We begin with a target and a small protein designed to hold it. The target is the Cupin type-2 domain-containing protein; cupins are known for their barrel of β-strands. Every structure and every outcome described here is computed, and nothing has been measured.

Target sequence: MAGYHGAIENLTLTNTNFRQVLFTGKHSQLVLMNLKPRQEIGMEVHDNVDQFFRFEKGTGKVVIDKTEYQVVDGDAVVVPAGSIHNIVNTSESEDLKLYTVYSPPNHPDRTVHKTKEEADKAEREEHRH

The starting binder is a 79-residue minibinder, two long helices joined by a short turn.

Starting design: SIEEELEYYKDLIYYMIYILLRMKNAVKRELKKAKEEGEDEEVIKMLEEMLDFLDEMLEFFMALLKEVKEAMEAEKKAQ

Predicted structure:
Amino acid sequence: MAGYHGAIENLTLTNTNFRQVLFTGKHSQLVLMNLKPRQEIGMEVHDNVDQFFRFEKGTGKVVIDKTEYQVVDGDAVVVPAGSIHNIVNTSESEDLKLYTVYSPPNHPDRTVHKTKEEADKAEREEHRH
Amino acid sequence: SIEEELEYYKDLIYYMIYILLRMKNAVKRELKKAKEEGEDEEVIKMLEEMLDFLDEMLEFFMALLKEVKEAMEAEKKAQ
Repeated sequence: MAGYHGAIENLTLTNTNFRQVLFTGKHSQLVLMNLKPRQEIGMEVHDNVDQFFRFEKGTGKVVIDKTEYQVVDGDAVVVPAGSIHNIVNTSESEDLKLYTVYSPPNHPDRTVHKTKEEADKAEREEHRH
Repeated sequence: SIEEELEYYKDLIYYMIYILLRMKNAVKRELKKAKEEGEDEEVIKMLEEMLDFLDEMLEFFMALLKEVKEAMEAEKKAQ
């Protein structure tokens, strides 16, 4: 398996997809995300996946369990497996640009969801049929 | 106090959401296993209906959490 190399800051800043998998290794998965104004990922728990987030541009709120953190450019967050979490774009006008690393991989390789709605639909269909 | 009651409800609702998310993940694992093992269509349908029910409950409690947080903010401004 070949490794990955990329201009991650620029890729994150220019990404407009809600979710785009860049690289899937055996033990980690690199994913770009973009949240439109007031958009959020949604409350969830990963039972067996730690998730690293890096915010490159914008303002947001991260929920980990009962704690809320404000995040800005350059901030990082690690959500341990088993923690309830959410990522919220708190801006009314600007996108929140971030990338995330799942450990281990969480999504099918090469997944691209252009919008939150596409991501939500894919999740429903994955489990129902 | 009103503030203490709101904080109690917020914590309880968070815990309910946490439980529901964990149950949803467990049902998802059972559904995947059932499909892989070729279980009866009726078992698979039951598990899918459980996921639908859990999604409905999550929606309800997430909306309730939002209302409680808004009430907590309003209480702070009134002081």

How does it sit? Helix 1 does most of the touching. Its Y14, I17, Y18 and L21 lie against a greasy patch on the target made by M43, V45, V63 and I84. Beside them, R22, N25 and R29 reach the target's D47, while D11 lies on the target's K66. Further along, K28 pairs with E123 and L31 rests on H127, both in the target's C-terminal tail. Helix 2 adds less: M62 touches M43, and K69 pairs with E68. That is the first current lead, and each mutant is compared with whichever design holds that title at the time.

Q: K35 sits near the end of helix 1, only grazing the target's H127, R128 and H129. Suppose K35L were introduced into the binder. What would happen to its binding?

A: Probably little change at all, so the current lead stays. In the model, L35 lies against H127, and L21 also reaches M43. A greasy side chain can rest on a histidine, but giving up lysine's charge may cancel that small gain.

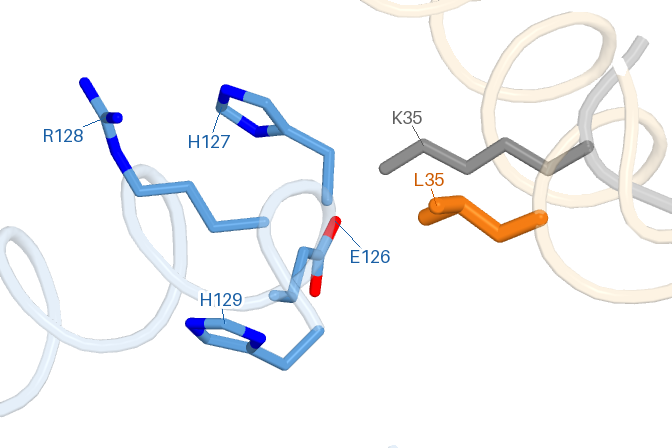
K35L, with the old side chain gray, the new one orange and the target's E126, H127, R128 and H129 blue. Each close-up shows one of several predicted models, with close polar atoms joined by dashes; a bond that most other predictions lack is treated as absent in the text.

Q: Now take the same K35 and add D52, a helix 2 residue with no steady contact. What happens to binding of the target when the binder carries K35E and D52Y together?

A: Binding probably stays level, and the lead is unchanged. E35 now hydrogen-bonds to the backbone of R128 and H129, while Y52 finds nothing steady. An acid beside R128 is sensible chemistry, yet the new contacts bring no predicted gain.

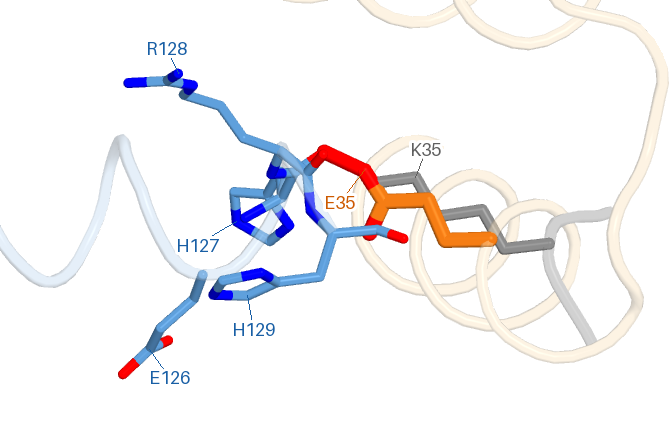
K35E beside the target's E126, H127, R128 and H129.

Q: D55, in the middle of helix 2, has no steady contact, though the target's tail runs nearby. Would D55Y disrupt binding to the target?

A: No, it is predicted to enhance binding, and this mutant becomes the current lead. Y55 packs on E123 and R124 and hydrogen-bonds to E123, both side chain and backbone. Tyrosine plausibly suits the spot because it offers a broad ring and a polar hydroxyl without placing a negative charge near E123. Around it, K24 gains a salt bridge to E44, while K69 loses its own to E68.

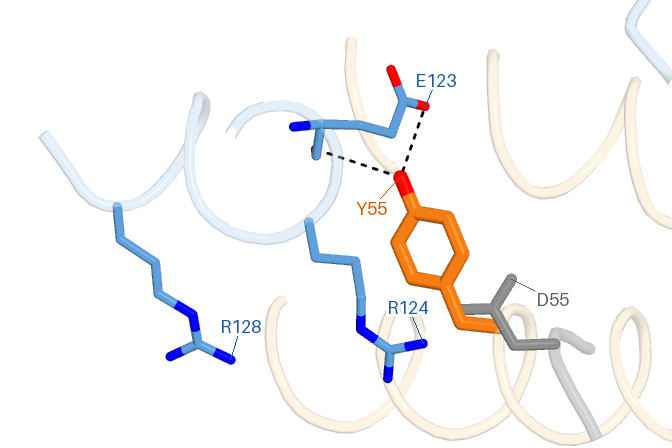
D55Y beside the target's E123, R124 and R128.

Q: L21 packs on the target's E44, V45 and I84, and K35 now hydrogen-bonds to the backbone of H127. Suppose L21H and K35L were introduced together. What would happen to binding?

A: It would probably weaken, and by a wide margin, so the lead stays. H21 still touches M43, E44 and V45 but leaves I84, N25 loses its hydrogen bond to D47, and L65 lets go of M43. A polar ring is likely a poor substitute for leucine in a greasy patch. K35L alone looked harmless in the earlier lead, which points towards L21H without proving it.

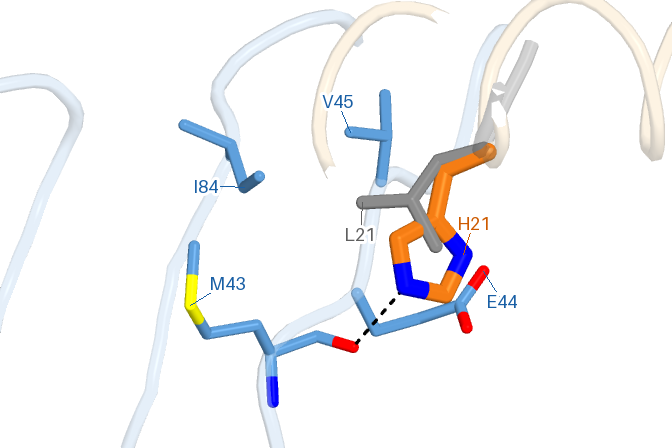
L21H beside the target's M43, E44, V45 and I84.

Q: I17 packs on M43, and K35 still holds the backbone of H127. What happens to binding when the binder carries I17L and K35R?

A: Binding probably deteriorates, and the lead is kept. R35 actually gains partners, hydrogen-bonding to the backbone of E126, H127 and H129. But L17 loses its packing on M43, L65 does too, and Y14 and Y55 each lose a backbone hydrogen bond. Weaker greasy contact around M43 may outweigh the extra polar ones, though the two replacements were never separated.

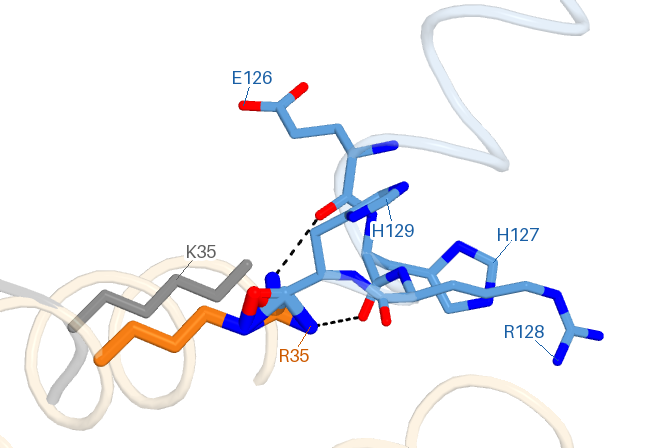
K35R beside the target's E126, H127, R128 and H129.

Q: Y8 lies near the start of helix 1 and has no steady contact with the target. Would Y8R disrupt binding?

A: No, predicted binding looks undisturbed, and the lead does not change. R8 touches nothing steady either. A position that stays away from the target has little direct say in binding.

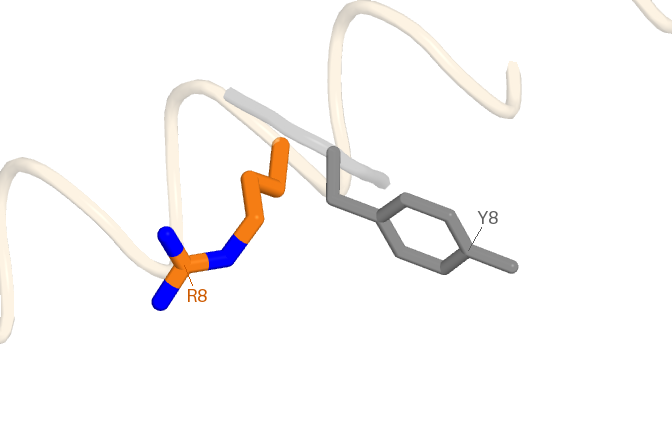
Y8R, a site with no target residue close enough to be drawn.

Q: Y18 packs on V45 and I84, and L51, on helix 2, packs on H127. Suppose Y18F and L51R were introduced. What would happen to binding?

A: Probably little change at all, so the lead holds. F18 keeps both of its partners, which suggests that the aromatic ring matters more here than the hydroxyl. R51 gives up H127 and hovers near R124, a residue of like charge, and contacts from K35 and D52 disappear as well. Why those losses cost nothing overall is not clear from the contacts.

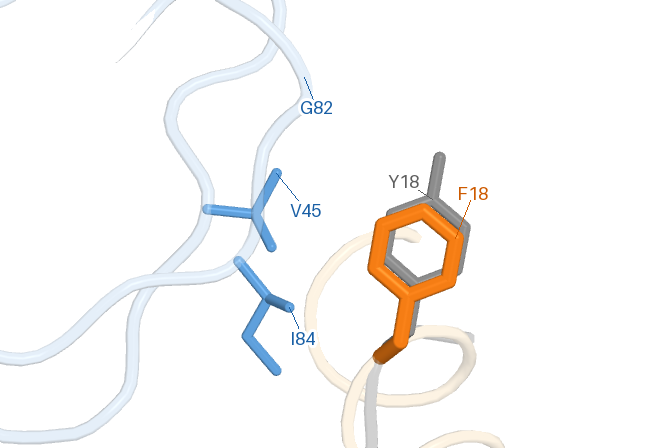
Y18F beside the target's V45, G82 and I84.

Q: D11, on the first turns of helix 1, now forms a salt bridge with the target's K66. What happens to binding when the binder carries D11E?

A: Binding probably stays level, and the lead remains. E11 makes the same salt bridge. The negative charge is preserved, and the slightly longer side chain seems to make no difference.

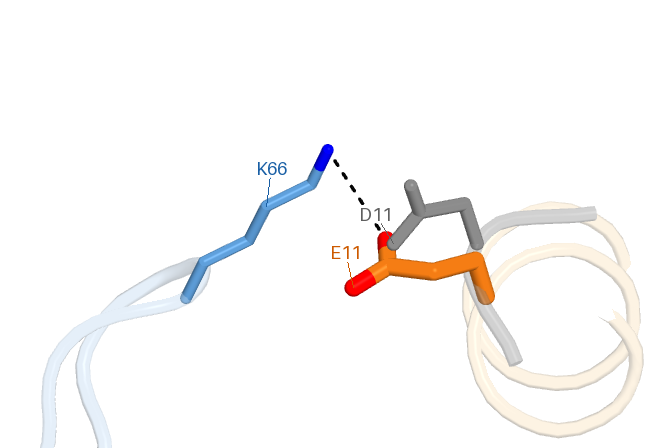
D11E beside the target's K66.

Q: R22 packs on V45 and D47 and forms a salt bridge with D47, while L65 packs on M43 from helix 2. Would R22N and L65I disrupt binding?

A: Yes, binding is predicted to be disrupted, and the lead stays. N22 barely reaches V45, I65 finds no steady partner, and N25 loses its hold on D47. Asparagine is shorter than arginine and uncharged, so it cannot replace the salt bridge. How much of the harm belongs to L65I is unknown.

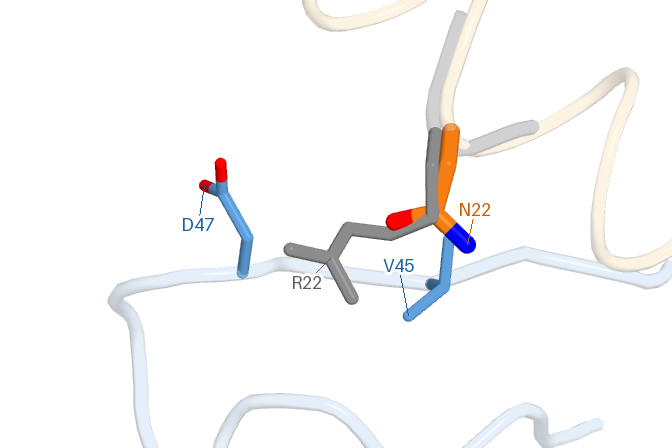
R22N beside the target's V45 and D47.

Q: K24 bridges two acids of the target, E44 and E123, and E48 pairs with R128. Suppose K24L and E48A were introduced. What would happen to binding?

A: It would probably weaken, so this mutant is set aside. Neither L24 nor A48 has a steady contact, and K28 loses its salt bridge with E126. Leucine cannot answer two negative charges, and alanine cannot answer a positive one. Which loss matters more remains open.

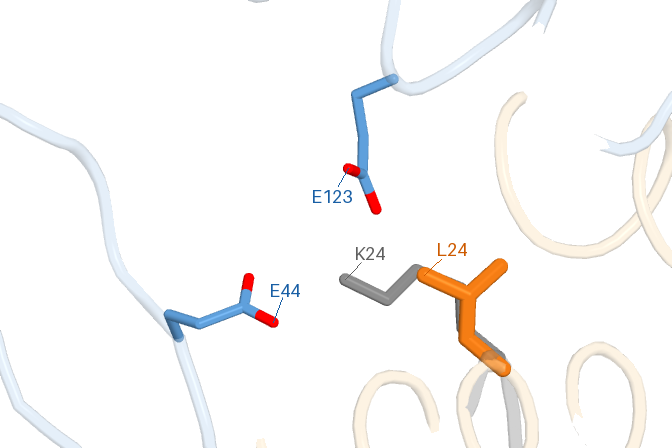
K24L beside the target's E44 and E123.

Q: E48 and D52, neighbours on helix 2, both form salt bridges with R128. What happens to binding when the binder carries E48Q and D52E?

A: Binding probably stays level, and the lead is retained. Q48 switches to the backbone of H127, while E52 pairs with both R124 and R128 and hydrogen-bonds to H127. With one acid lost and the other reaching more partners, the exchange may simply balance.

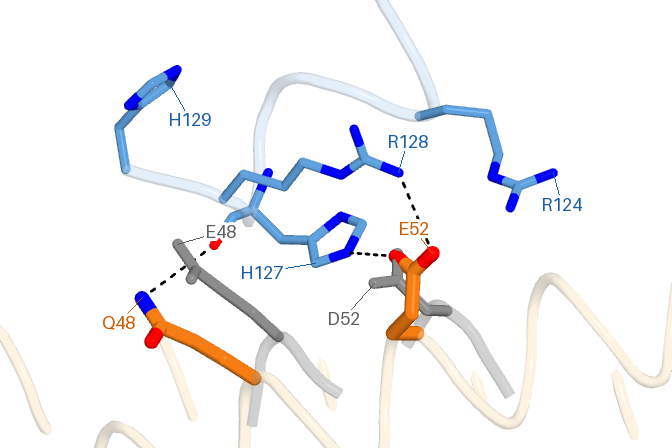
E48Q and D52E beside the target's R124, H127, R128 and H129.

Q: Y55 packs on E123 and R124 and hydrogen-bonds to E123. Would Y55E disrupt binding?

A: Yes, predicted binding is disrupted, and the lead keeps its tyrosine. E55 forms a salt bridge with R128 but abandons E123, and K24 and K28 lose salt bridges to the target's acids. A second negative charge near E123 is probably unwelcome. This replacement comes alone, so the loss is its own.

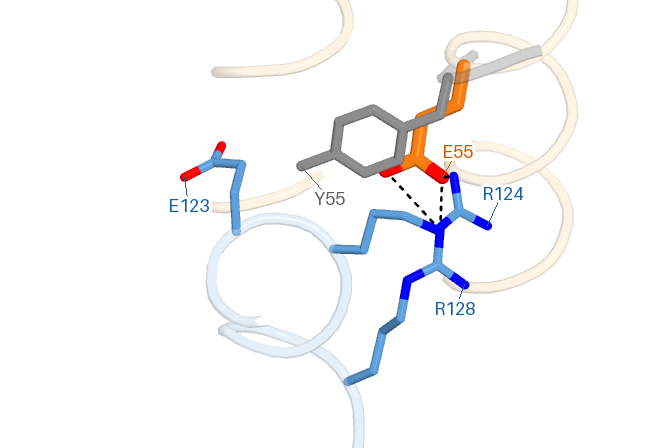
Y55E beside the target's E123, R124 and R128.

Q: L31, towards the end of helix 1, packs on H127, and E56, on helix 2, has no steady contact. Suppose L31N and E56D were introduced. What would happen to binding?

A: It would likely improve, and this mutant becomes the current lead. N31 hydrogen-bonds to the backbone of H127, and D56 forms a salt bridge with R124. Polar side chains plausibly suit this polar, charged tail, but the pair shares the credit.

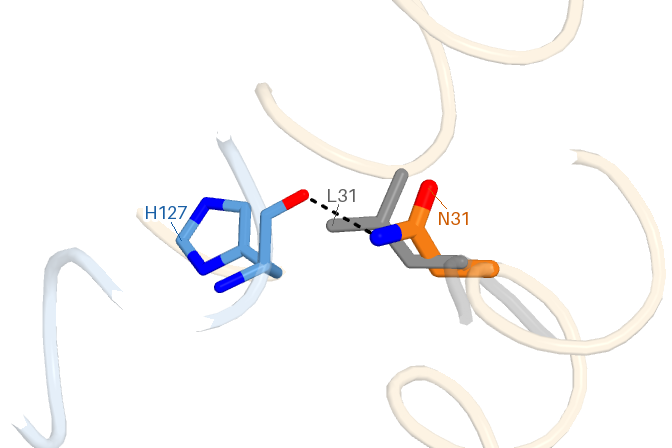
L31N beside the target's H127.

Q: N31 now holds the backbone of H127, while D52 forms a salt bridge with R128 and its backbone bonds to R124. What happens to binding when the binder carries N31K and D52Q?

A: Binding probably deteriorates, so the lead stays. K31 keeps the bond to H127 and also packs on H127 and H129, yet Q52 has only a hydrogen bond to R128. Losing the negative charge opposite R128 is a likely cost, though the two replacements cannot be told apart.

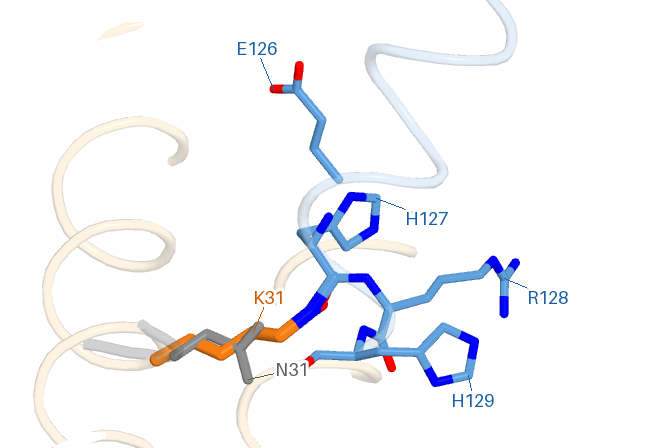
N31K beside the target's E126, H127, R128 and H129.

Q: Return to K24, still bridging E44 and E123, and to E48, which now packs on H127. Would K24R and E48A disrupt binding?

A: No, together they are predicted to enhance it, and this mutant becomes the current lead. R24 keeps both salt bridges, and the backbone of A48 hydrogen-bonds to H127. Keeping a positive charge between two acids fits the earlier trouble with K24L, which also came with E48A. The contacts alone do not show why arginine with alanine should beat the previous pair.

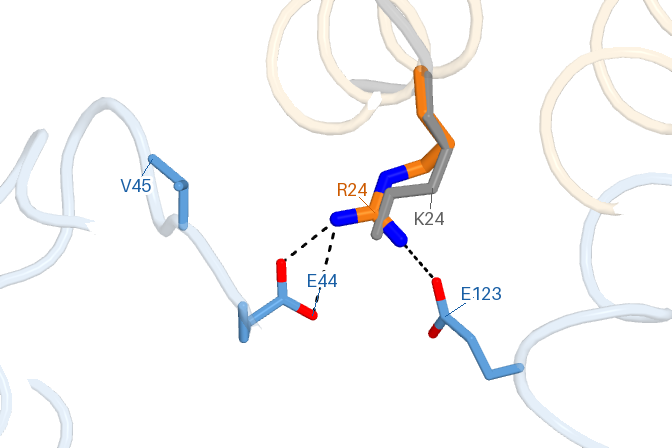
K24R beside the target's E44, V45 and E123.

Q: D56 pairs with R124, and M62 packs on M43. Suppose D56E and M62F were introduced. What would happen to binding?

A: Probably little change at all, and the lead stands. E56 loses R124, but nearby E59 picks it up, so the charge pairing survives. F62 still packs on M43, one greasy side chain standing in for another.

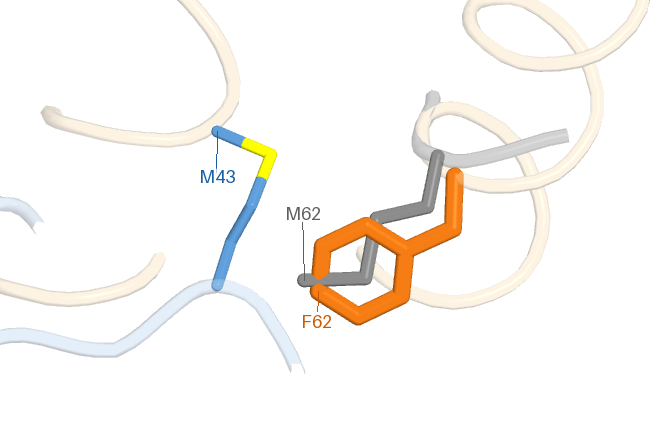
M62F beside the target's M43.

Q: R22 packs on V45 and pairs with D47, while K45, early in helix 2, touches nothing steady. What happens to binding when the binder carries R22M and K45E?

A: Binding probably stays level, with no change of lead. M22 packs on V45 and D47 but loses the salt bridge, while E45 gains one with R128. One charge pair may be compensating for the other.

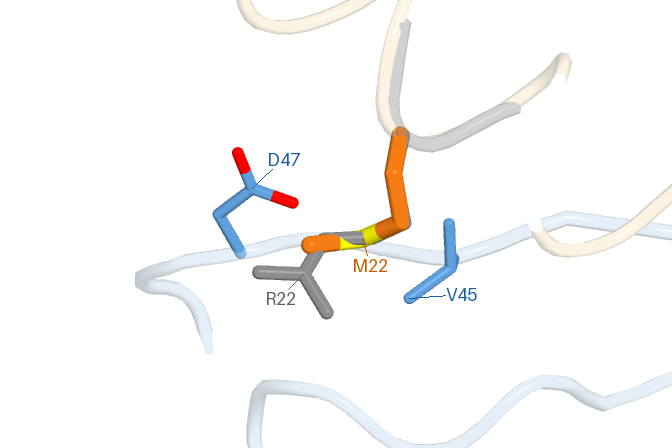
R22M beside the target's V45 and D47.

Q: E49, on helix 2, has no steady contact. Would E49D disrupt binding?

A: No, predicted binding looks undisturbed, and the lead remains. D49 does form a salt bridge with R128, and E59 one with R124. This tail already has acidic partners, so another may add little.

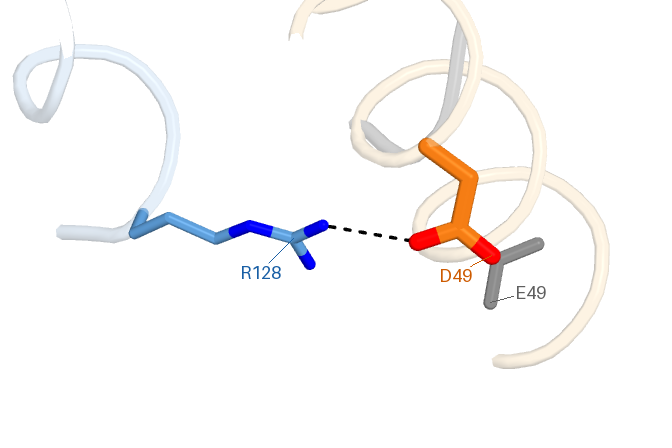
E49D beside the target's R128.

The overall best is therefore the mutant that brought in K24R and E48A, on top of D55Y, L31N and E56D. Its predicted binding is far better than the starting design's, and the model places it with confidence.

Final design: SIEEELEYYKDLIYYMIYILLRMRNAVKRENKKAKEEGEDEEVIKMLAEMLDFLYDMLEFFMALLKEVKEAMEAEKKAQ

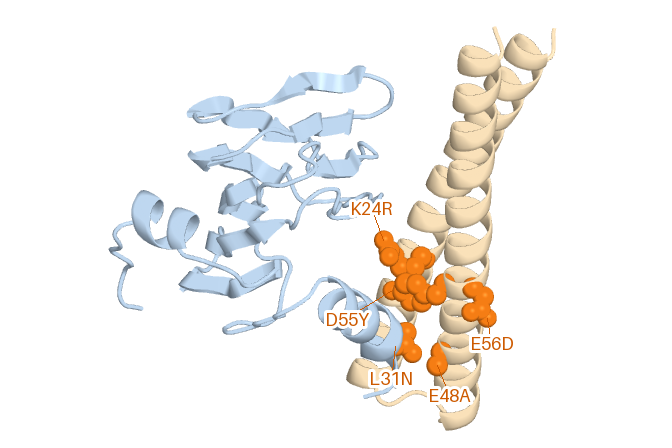
The whole final complex, with the target pale blue, the binder pale orange and the side chains that differ from the start shown as orange spheres.

What, then, does this target want from a binder? The predictions favor greasy side chains against M43, V45 and I84. Leucine at 21 seems especially valuable, an aromatic ring serves at 18, and isoleucine at 17 and leucine at 65 are prudent to keep, though their replacements were tested only in company. Position 62 appears to accept either methionine or phenylalanine.

Around that patch, charge should answer charge. An acid at 11 suits K66. A positive residue at 24 suits E44 and E123, with arginine in the best design. Arginine at 22 serves D47, although methionine was tolerated alongside a new acid at 45.

Along the tail, tyrosine at 55 has the clearest support: it helped when it arrived alone and was missed when glutamate replaced it. Asparagine at 31 and an acid at 52 look favorable, but their evidence comes from paired replacements. An acid near R124 also looks useful, and either 56 or 59 can supply it. Position 35 is forgiving, and nothing tried there clearly beat lysine.

What should be avoided? Polar intrusions into the greasy patch, an acid at 55 facing E123, and a greasy residue at 24 between two acids. And a new contact is not automatically a gain: several mutants made one and were predicted to bind no better.